Designing a minibinder against the bS18 alanine N-acetyltransferase

The target is the [ribosomal protein bS18]-alanine N-acetyltransferase from Bacillota: MNRTHLEEVLALERLCFSNPWSYEAYRFELEDNQLAQYLVVLDAGRVVGYGGMWLIVDEAHITNIAIHPQYRRRGLGELLLRCLMARAYARGARRMTLEVRRSNHIAQRLYEKLGFKFVGYRKGYYSDNGEDALIMWKDNLQPAGAGHGQD

The starting binder is a 69-residue helical miniprotein: NLSYEEIIEIFEKAAKKIEEAEGKEQAIRLAAGYIQKLSSYYLDGKISKKVFEKYIDEIFAAIMHAMHI

Predicted starting complex, target first:
């Protein structure tokens, strides 16, 4: 992800989230936040997904993952997360964590498939409806293949 | 040079300062700054792994909560 993607990322975030990040927040993430790593998913040069994380010593903390609604259920969420794991591992992370809505059973199943395990929750975490967040950890982060998948 | 108690006092206040930030950009800046400082103290051996993990969890929860309000 670079500055040329930001307008499309912000548009997608407004589709996916009730309280989207601002342009200035993402500009800080890309240009000034040394912890942050962000990827985009492109289809014919258009942003159809994005994800990010903060790398903190040997831990990767997912900040956002979003796939355009019309591109869901095509394995793009799994692809994006595998690319984030590979990037995190290459940069010294050995564990990864994320937070997910209690009601988001599709995402929870994907994370379990990828080796994340439930470890706790944050009560009333999401301010829009008071929903709990589930906290999940993948403790043994390993190389998952090439980042772009091909030579 | 800060004493151990002075270091702990900084991070005891961190989550509340992030939650009271004047917008998402300031909340992100505060959280990243606290995490970088906390990581520095941990890598320098000034705080234990348990203390490091405690404050990372609190700071990250605060920033993710602020970003989802």
């Amino acid at each position: 992800m670079n500055r040329t993607h930001l307008e499309e990322v912000l548009a997608l975030e407004r589709l996916c989230f009730s309280n989207p990040w601002s342009y200035e927040a993402y500009r800080f993430e890309l240009e000034d936040n040394q912890l942050a790593q962000y990827l985009v998913v492109l289809d014919a040069g258009r942003v159809v997904g994005y994800g990010g994380m903060w790398l903190i010593v040997d831990e990767a903390h997912i900040t956002n993952i979003a796939i355009h609604p019309q591109y869901r259920r095509r394995g793009l969420g799994e692809l994006l997360l595998r690319c984030l794991m590979a990037r995190a591992y290459a940069r010294g992370a050995r564990r990864m964590t994320l937070e997910v809505r209690r009601s988001n059973h599709i995402a929870q199943r994907l994370y379990e498939k990828l080796g994340f395990k439930f470890v706790g929750y944050r009560k009333g975490y999401y301010s829009d409806n008071g929903e709990d967040a589930l906290i999940m950890w993948k403790d043994n982060l390993q190389p998952a293949g090439a980042g772009h998948g091909q030579d | 040079n800060l004493s151990y108690e002075e270091i702990i006092e900084i991070f005891e206040k961190a989550a509340k300062k992030i939650e009271e930030a004047e917008g998402k950009e300031q909340a992100i800046r505060l959280a990243a700054g606290y995490i970088q400082k906390l990581s520095s103290y941990y890598l320098d051996g000034k705080i234990s792994k348990k203390v490091f993990e405690k404050y990372i969890d609190e700071i990250f929860a605060a920033i993710m909560h602020a970003m989802h309000i």

The binder lays its second and third helices across a site built from the target's helices, strands and loops. Helix 2 covers a hydrophobic stretch made of target W21, F28, L35, W54 and I56. Helix 3 begins at target I56 and V57, crosses more polar ground around E59, H61, T63 and R122, and ends near the target loops that carry N19 and Y125.

All structures and binding effects here are model predictions, so experiments might show something different. Each mutant is compared with the parent sequence, meaning the best design up to that point, and swaps always refer to binder positions.

1. Against the target, the A32I mutant is predicted to perform on par with the parent sequence. In helix 2, the binder's A32 rests against target F28 and W54. Isoleucine keeps both and reaches target N33 and L35, but binder I28 loses target W21 and binder Q36 loses target L35. The gains and losses may simply cancel, and the alanine stays.

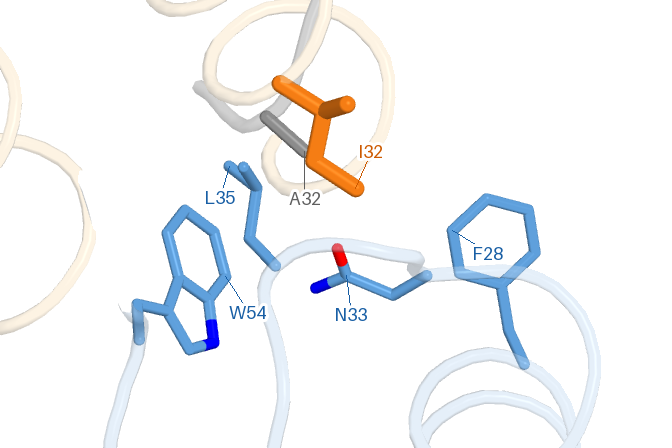
A32I beside target F28, N33, L35 and W54, with the old side chain in gray, the new one in orange and target residues in blue. Throughout, dashed lines are the polar contacts of just the one model drawn; only those that persist from model to model count as bonds in the text.

2. The I35W mutant is expected to bind less avidly than the parent sequence. The binder's I35, also in helix 2, nestles among target L35, W54 and I56. With tryptophan there, the binder cannot be placed reliably, so there are no new contacts to interpret. A plausible reading is that the large indole does not fit where a compact aliphatic group does. The swap is dropped.

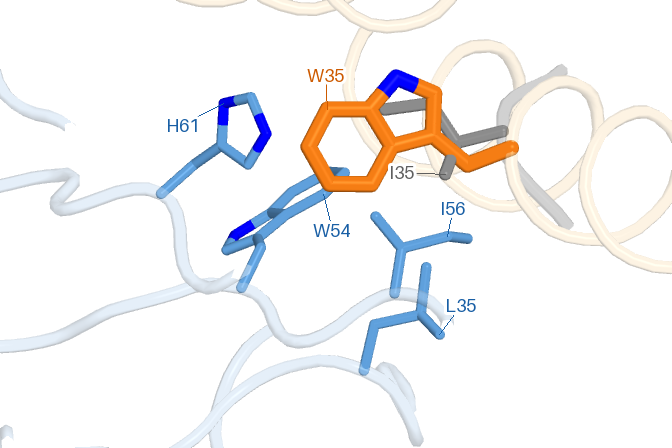
Close-up of I35W with target L35, W54, I56 and H61.

3. Here's the takeaway for I35Y: predicted binding deteriorates. Again, no trustworthy arrangement replaces the isoleucine's fit against target L35, W54 and I56. Tyrosine is smaller than tryptophan, but both bring a rigid, flat ring, which suggests that shape matters here as well as hydrophobicity. The binder keeps I35.

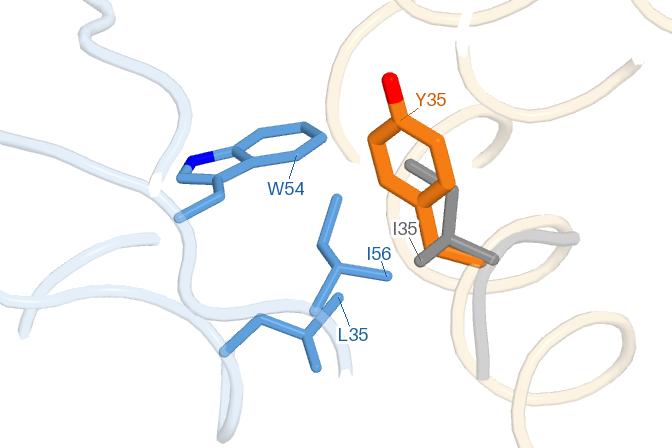
Close-up of I35Y with target L35, W54 and I56.

4. Introduced into the binder, M64Y improves the predicted affinity. In helix 3, the binder's M64 lies against target T63 and Y125, while the new tyrosine retains only Y125. Pairing aromatic rings could be favorable, but the contacts alone do not explain the gain. M64Y joins the parent sequence.

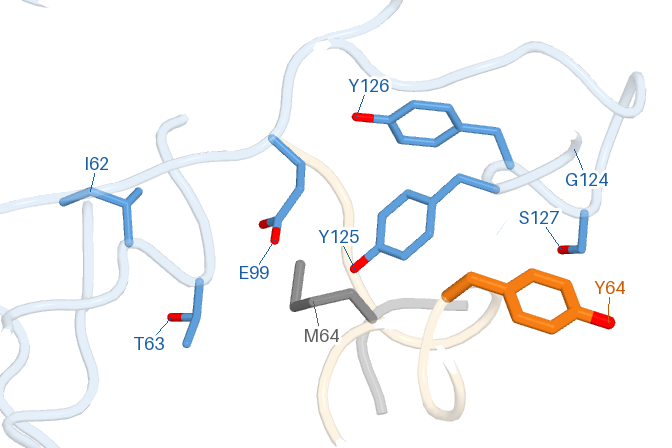
M64Y among target I62, T63, E99 and the stretch from G124 to S127.

5. Relative to the parent sequence, I56R is predicted to bind better. The binder's isoleucine in helix 3 only grazes target I56 and H61. Arginine extends along target E59, H61 and W137 and forms a salt bridge with E59. It also comes close to the positive charge of target R95, but the added reach and charge pairing appear to outweigh that repulsion. I56R is carried forward.

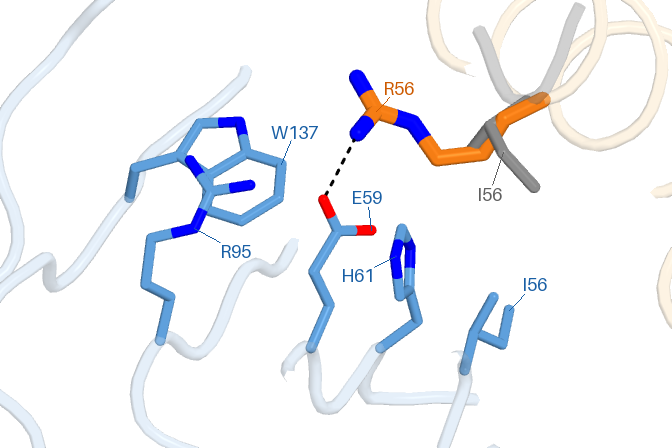
The binder's I56R swap with target I56, E59, H61, R95 and W137.

6. Against the target, I69A performs about as well as the parent sequence in the predictions. The binder's last residue, I69, has no lasting contact with the target in this parent. Alanine makes a hydrogen bond to target S127 through its backbone, which calls for no particular side chain. That bond brings no clear benefit, and the parent is unchanged.

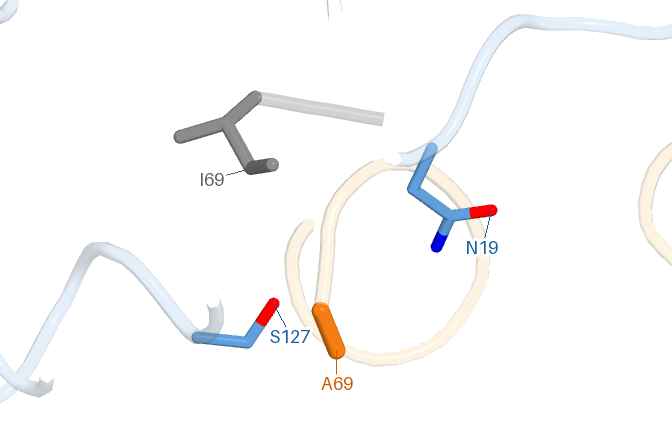
I69A near target N19 and S127, with the old binder laid onto the new pose.

7. The I28L+I69A mutant is expected to bind more avidly than the parent sequence. In helix 2, the binder's I28 touches target W21, F28 and W54, and leucine keeps these while adding target A25 and E29. At the tail, the backbone of binder A69 hydrogen bonds to target N19 and S127, while binder K24 loses its bond to the N19 backbone. Since I69A alone is neutral on the same parent, leucine is the likelier source of the gain, perhaps because branching farther from the backbone suits the target helix. Both swaps are carried forward.

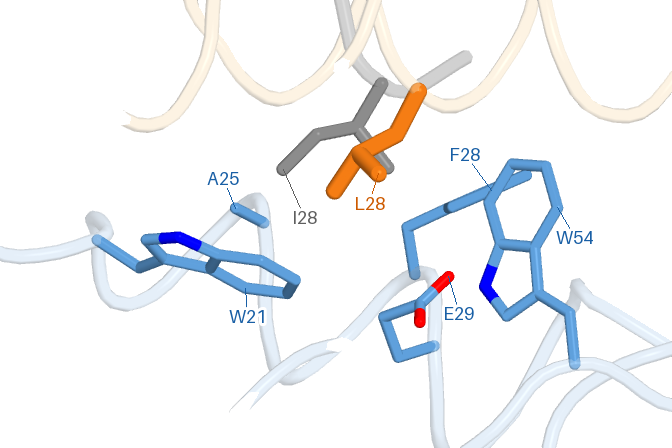
Close-up of I28L with target W21, A25, F28, E29 and W54.

8. The takeaway for A31W is that predicted binding deteriorates sharply. The binder's A31 sets its methyl group from helix 2 against target W54. Tryptophan touches target L35 and I56 as well, and binder I63 now meets W54. However, binder L28 loses target W21, binder A32 loses target W54, and binder F52 loses target I56. The ring seems to act as a wedge, making its own contacts at the expense of its neighbors. The alanine stays.

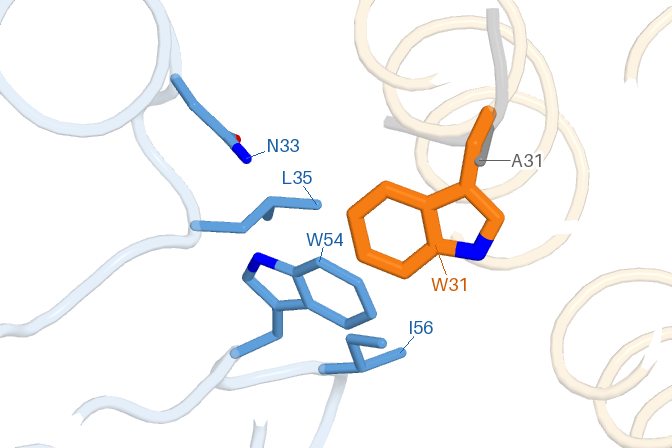
Close-up of A31W with target N33, L35, W54 and I56.

9. Introduced into the binder, A69V leaves the computed affinity about where it is. Valine keeps the terminal residue's backbone hydrogen bond to target N19 but not the one to S127, and the backbone of binder M67 picks up a bond to N19. The tail appears able to trade such bonds at little cost. The parent keeps A69.

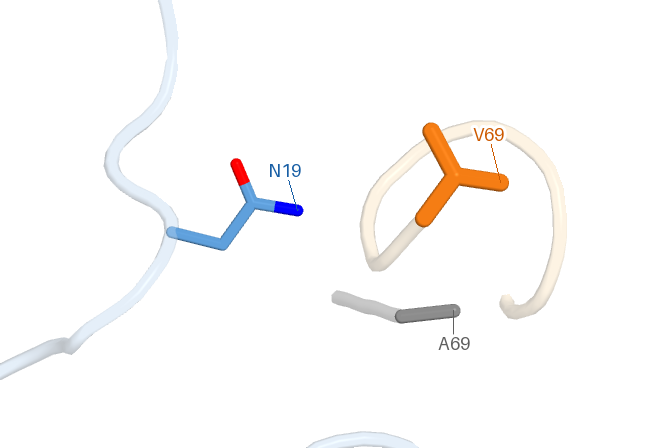
A69V near target N19, with the old binder superimposed on the new pose.

10. Relative to the parent sequence, A31L+R56W is predicted to bind far worse. Leucine at binder position 31 still touches only target W54. Tryptophan at binder position 56 lies against target I56 and H61, giving up the arginine's salt bridge to E59 and its contact with W137. Binder F52 and F60 both lose hydrophobic contacts, although binder I35 gains target W54 and binder H68 gains target W21. Crowding at 31 and the missing charge at 56 are both plausible causes, and this mutant cannot separate them. Neither swap is kept.

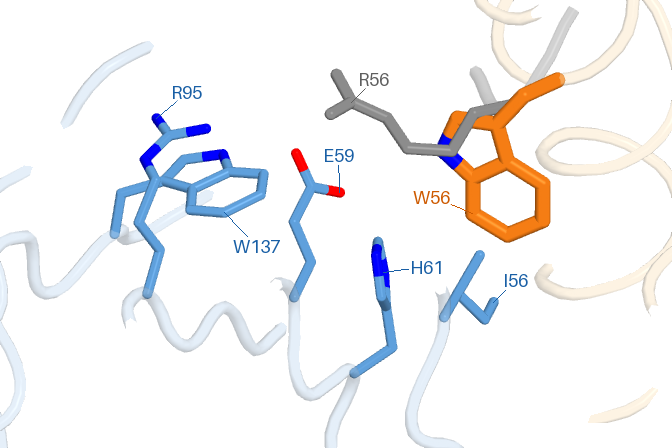
Close-up of R56W with target I56, E59, H61, R95 and W137.

11. Against the target, F52N is predicted to perform much worse than the parent sequence. The binder's F52, in helix 3, covers target I56 and V57, whereas the short, polar asparagine finds no stable partner. Binder Y42 also comes away from target V57, and binder R56 no longer lies snugly against target E59. The phenyl ring probably anchors this end of the interface, and it stays.

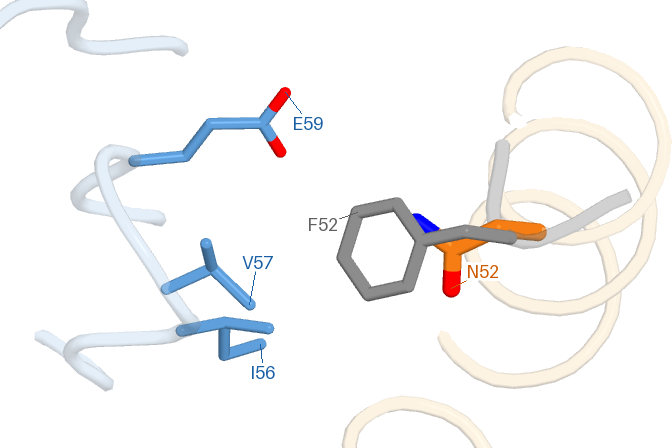
Close-up of F52N with target I56, V57 and E59.

12. The Q36E+Y64H mutant is expected to bind much as the parent sequence does. Binder position 36, in helix 2, touches target L35 as either glutamine or glutamate. In this parent, binder Y64 rests against target E99 and Y125, with a hydrogen bond to the backbone of target I62 and another from its own backbone to Y125. Histidine gives up I62 but touches and hydrogen bonds to both E99 and Y125. One polar network seems to stand in for another, and neither swap is adopted.

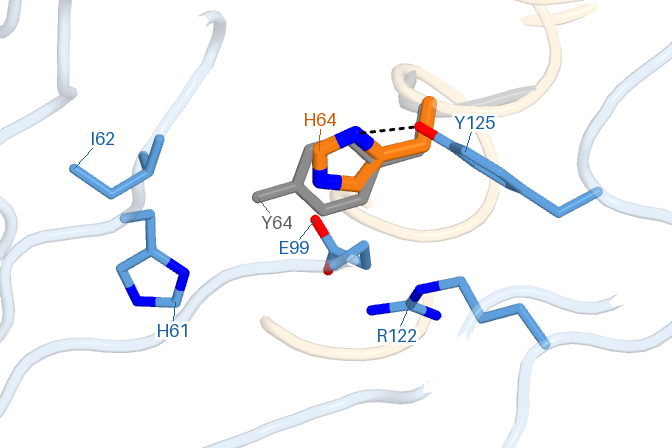
Close-up of Y64H with target H61, I62, E99, R122 and Y125.

13. Here's the takeaway for Y64M: predicted binding improves. Restoring methionine trades the tyrosine's contacts with target I62, E99 and Y125 for contact with T63. Along helix 3, binder R56, F60 and A61 gain target I56, T63 and R122, respectively. Meanwhile, binder L28, R56 and F60 lose their close fit with target W21, E59 and I56, respectively. This reverses the preference seen in mutant 4, and the contacts do not clearly say why. The binder has since acquired I56R, I28L and I69A, so the better residue at 64 may depend on how the rest of the binder sits. M64 returns to the parent sequence.

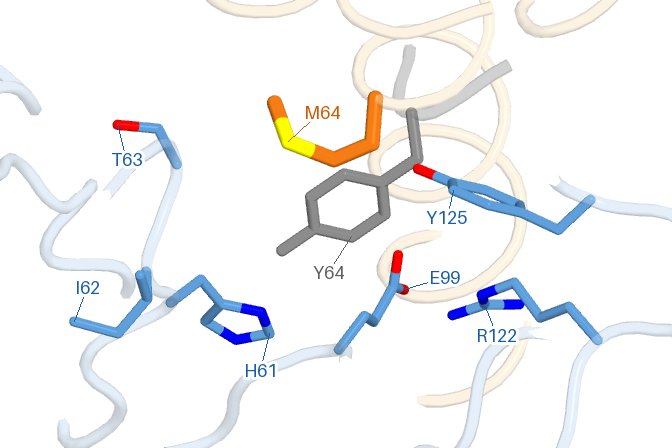
Close-up of Y64M with target H61, I62, T63, E99, R122 and Y125.

14. Introduced into the binder, E25N+M67F severely compromises the predicted affinity. In helix 2, asparagine keeps the glutamate's contact with target E24 and adds a hydrogen bond to the backbone of target A25. In helix 3, phenylalanine still touches target W21 but lacks the backbone hydrogen bond that binder M67 makes to it. Next door, binder H68 loses its hold on target W21, T63 and N64. A stiff ring at 67 may displace the end of the helix, but the swap at 25 could contribute too. Both are dropped.

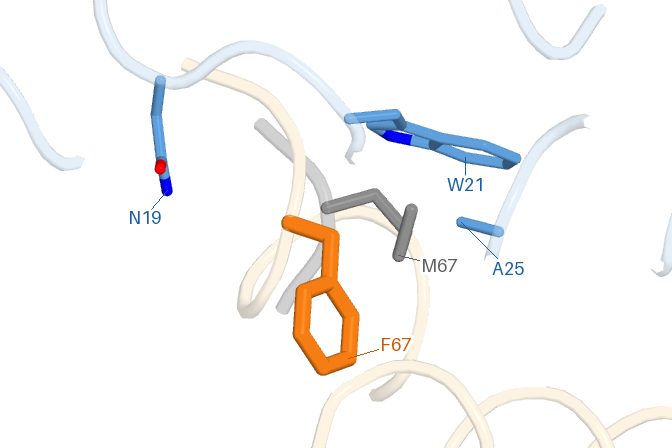
Close-up of M67F with target N19, W21 and A25.

15. Relative to the parent sequence, F52R+I63Y is computed to bind far worse. Arginine at binder position 52 keeps target V57 and forms a salt bridge with E59, but lets go of target I56. Farther along helix 3, binder I63 only brushes target W54, while tyrosine presses against W21, W54 and T63. Binder R56 loses target I56, binder F60 loses target T63, and binder K24 trades a hydrogen bond to the target's P20 backbone for contact with W21. Either swap could be responsible, and the new contacts evidently do not repay the disruption. Neither is kept.

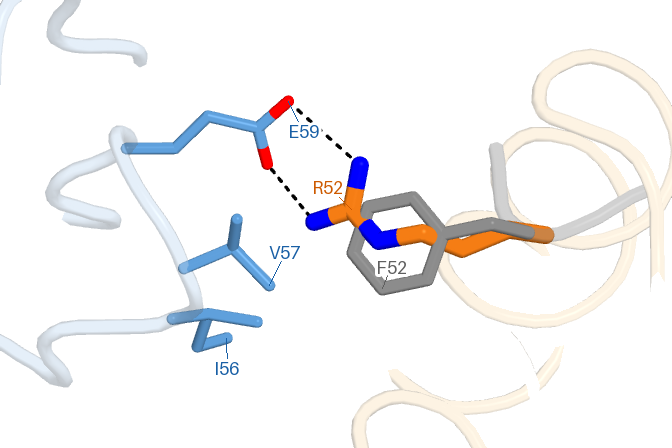
Close-up of F52R with target I56, V57 and E59.

16. Against the target, A66M is predicted to perform on par with the parent sequence. Binder position 66, late in helix 3, makes only glancing contact with target N19 as either alanine or methionine. The longer side chain apparently finds nothing to grip or collide with, so the alanine stays.

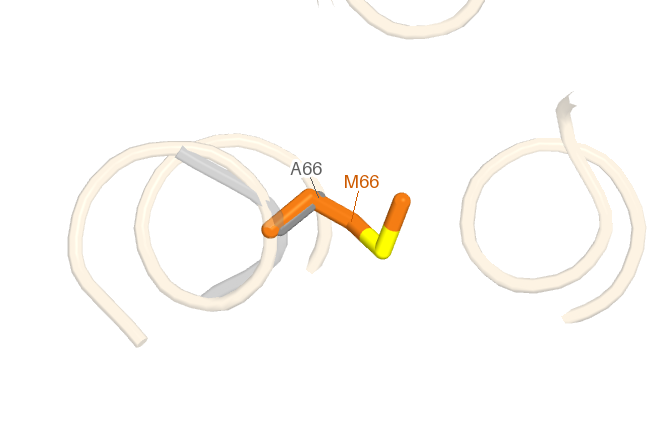
Close-up of A66M, with no target residue near enough to be drawn.

17. The H68N mutant is expected to bind about as avidly as the parent sequence. At the end of helix 3, binder H68 lies against target W21 and N64 and hydrogen bonds to the backbone of target T63. Asparagine preserves that bond and replaces the ring's packing with a hydrogen bond to W21. Elsewhere, binder E25 gains a salt bridge with target R27, and binder M67 loses its backbone bond to target W21. A smaller polar group seems sufficient but offers no advantage, so H68 remains.

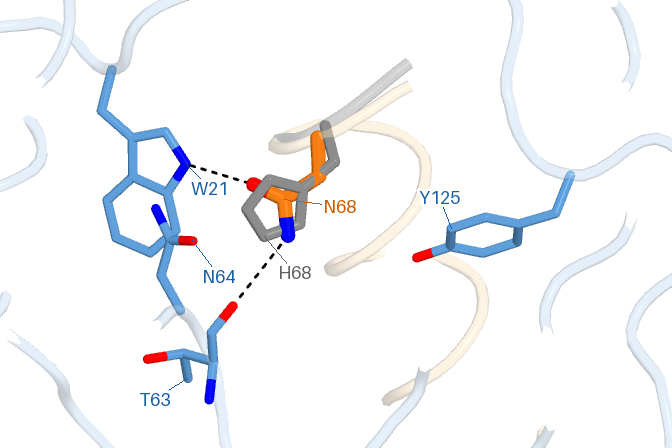
Close-up of H68N with target W21, T63, N64 and Y125.

18. The takeaway for S39V is that predicted binding holds steady. The binder's S39, in helix 2, skims target I56 and V57, and valine makes firmer contact with V57. Binder Y42 and F52 already reach that residue, which may leave little to gain from covering it further. The serine stays.

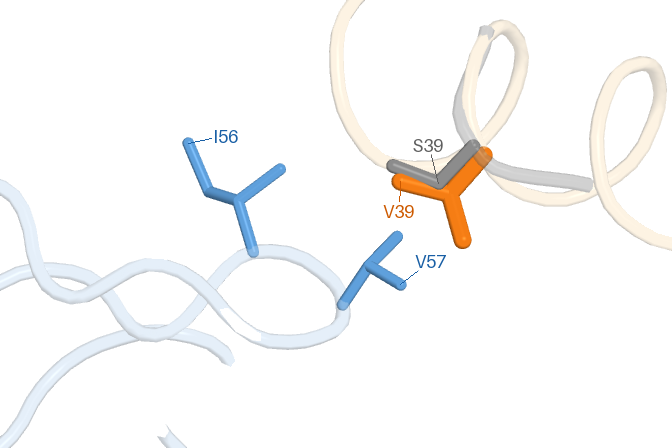
Close-up of S39V with target I56 and V57.

19. Introduced into the binder, F60M+A69V conserves the predicted affinity. In helix 3, binder F60 sits against target W54, H61 and T63, and methionine keeps W54 and H61 while exchanging T63 for target I56. At the tail, the alanine's faint contact with target N19 and S127 gives way to a valine with no regular partner. Binder R56 loses target I56, and binder H68 loses target W21 and T63. A flexible hydrophobic chain appears able to replace the ring, at least in this pairing, but the parent is unchanged.

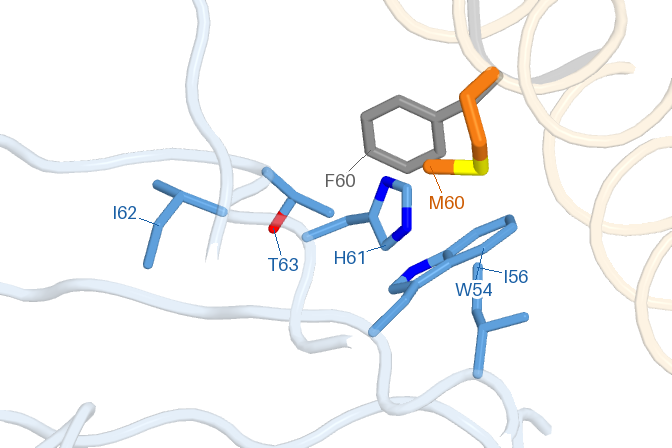
Close-up of F60M with target W54, I56, H61, I62 and T63.

The best design overall is mutant 13, which differs from the start by I28L+I56R+I69A and is predicted to bind far better than the starting binder.

Its sequence is: NLSYEEIIEIFEKAAKKIEEAEGKEQALRLAAGYIQKLSSYYLDGKISKKVFEKYRDEIFAAIMHAMHA

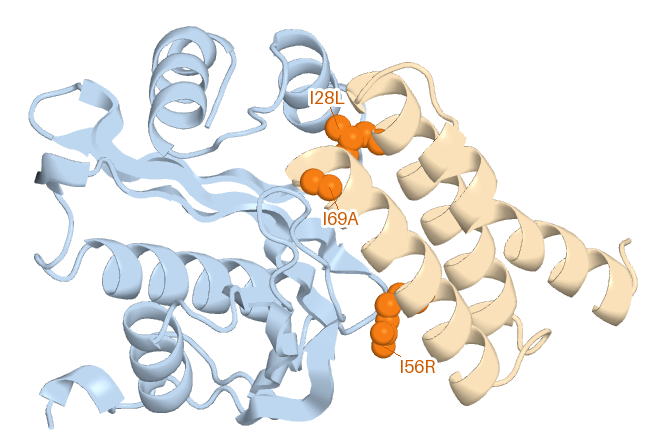
The whole final complex, with the target in pale blue, the binder in pale orange and the side chains that differ from the start as orange spheres.

So what does this target want from a binder? Along helix 2, the predictions favor closely fitted aliphatic side chains: leucine at 28 against target F28 and W54, alanine at 31 against target W54, and isoleucine at 35 against target L35 and I56. Binder position 32 accepts either alanine or isoleucine.

Along helix 3, they favor phenylalanine at 52 over target I56 and V57, and arginine at 56, where it can reach target H61 and W137 and pair with E59. Binder position 60 meets target W54 and H61 with a sizable hydrophobic group, either phenylalanine or, apparently, methionine. Methionine is preferred at 64 in the final setting, though that choice depends on the surrounding sequence. Binder M67 and a hydrogen-bonding histidine or asparagine at 68 hold the end of the helix against target W21. Binder positions 36, 39, 66 and 69 appear indifferent to the swaps tried.

The predictions argue against large aromatic rings at binder positions 31 and 35, and against a small polar residue at 52. They also strongly disfavor A31L+R56W, E25N+M67F and F52R+I63Y, although the blame within each pair is unresolved. Several of these mutants make attractive new contacts while established ones disappear, so a swap at this site is best judged by what happens to its neighbors as well as by what it touches.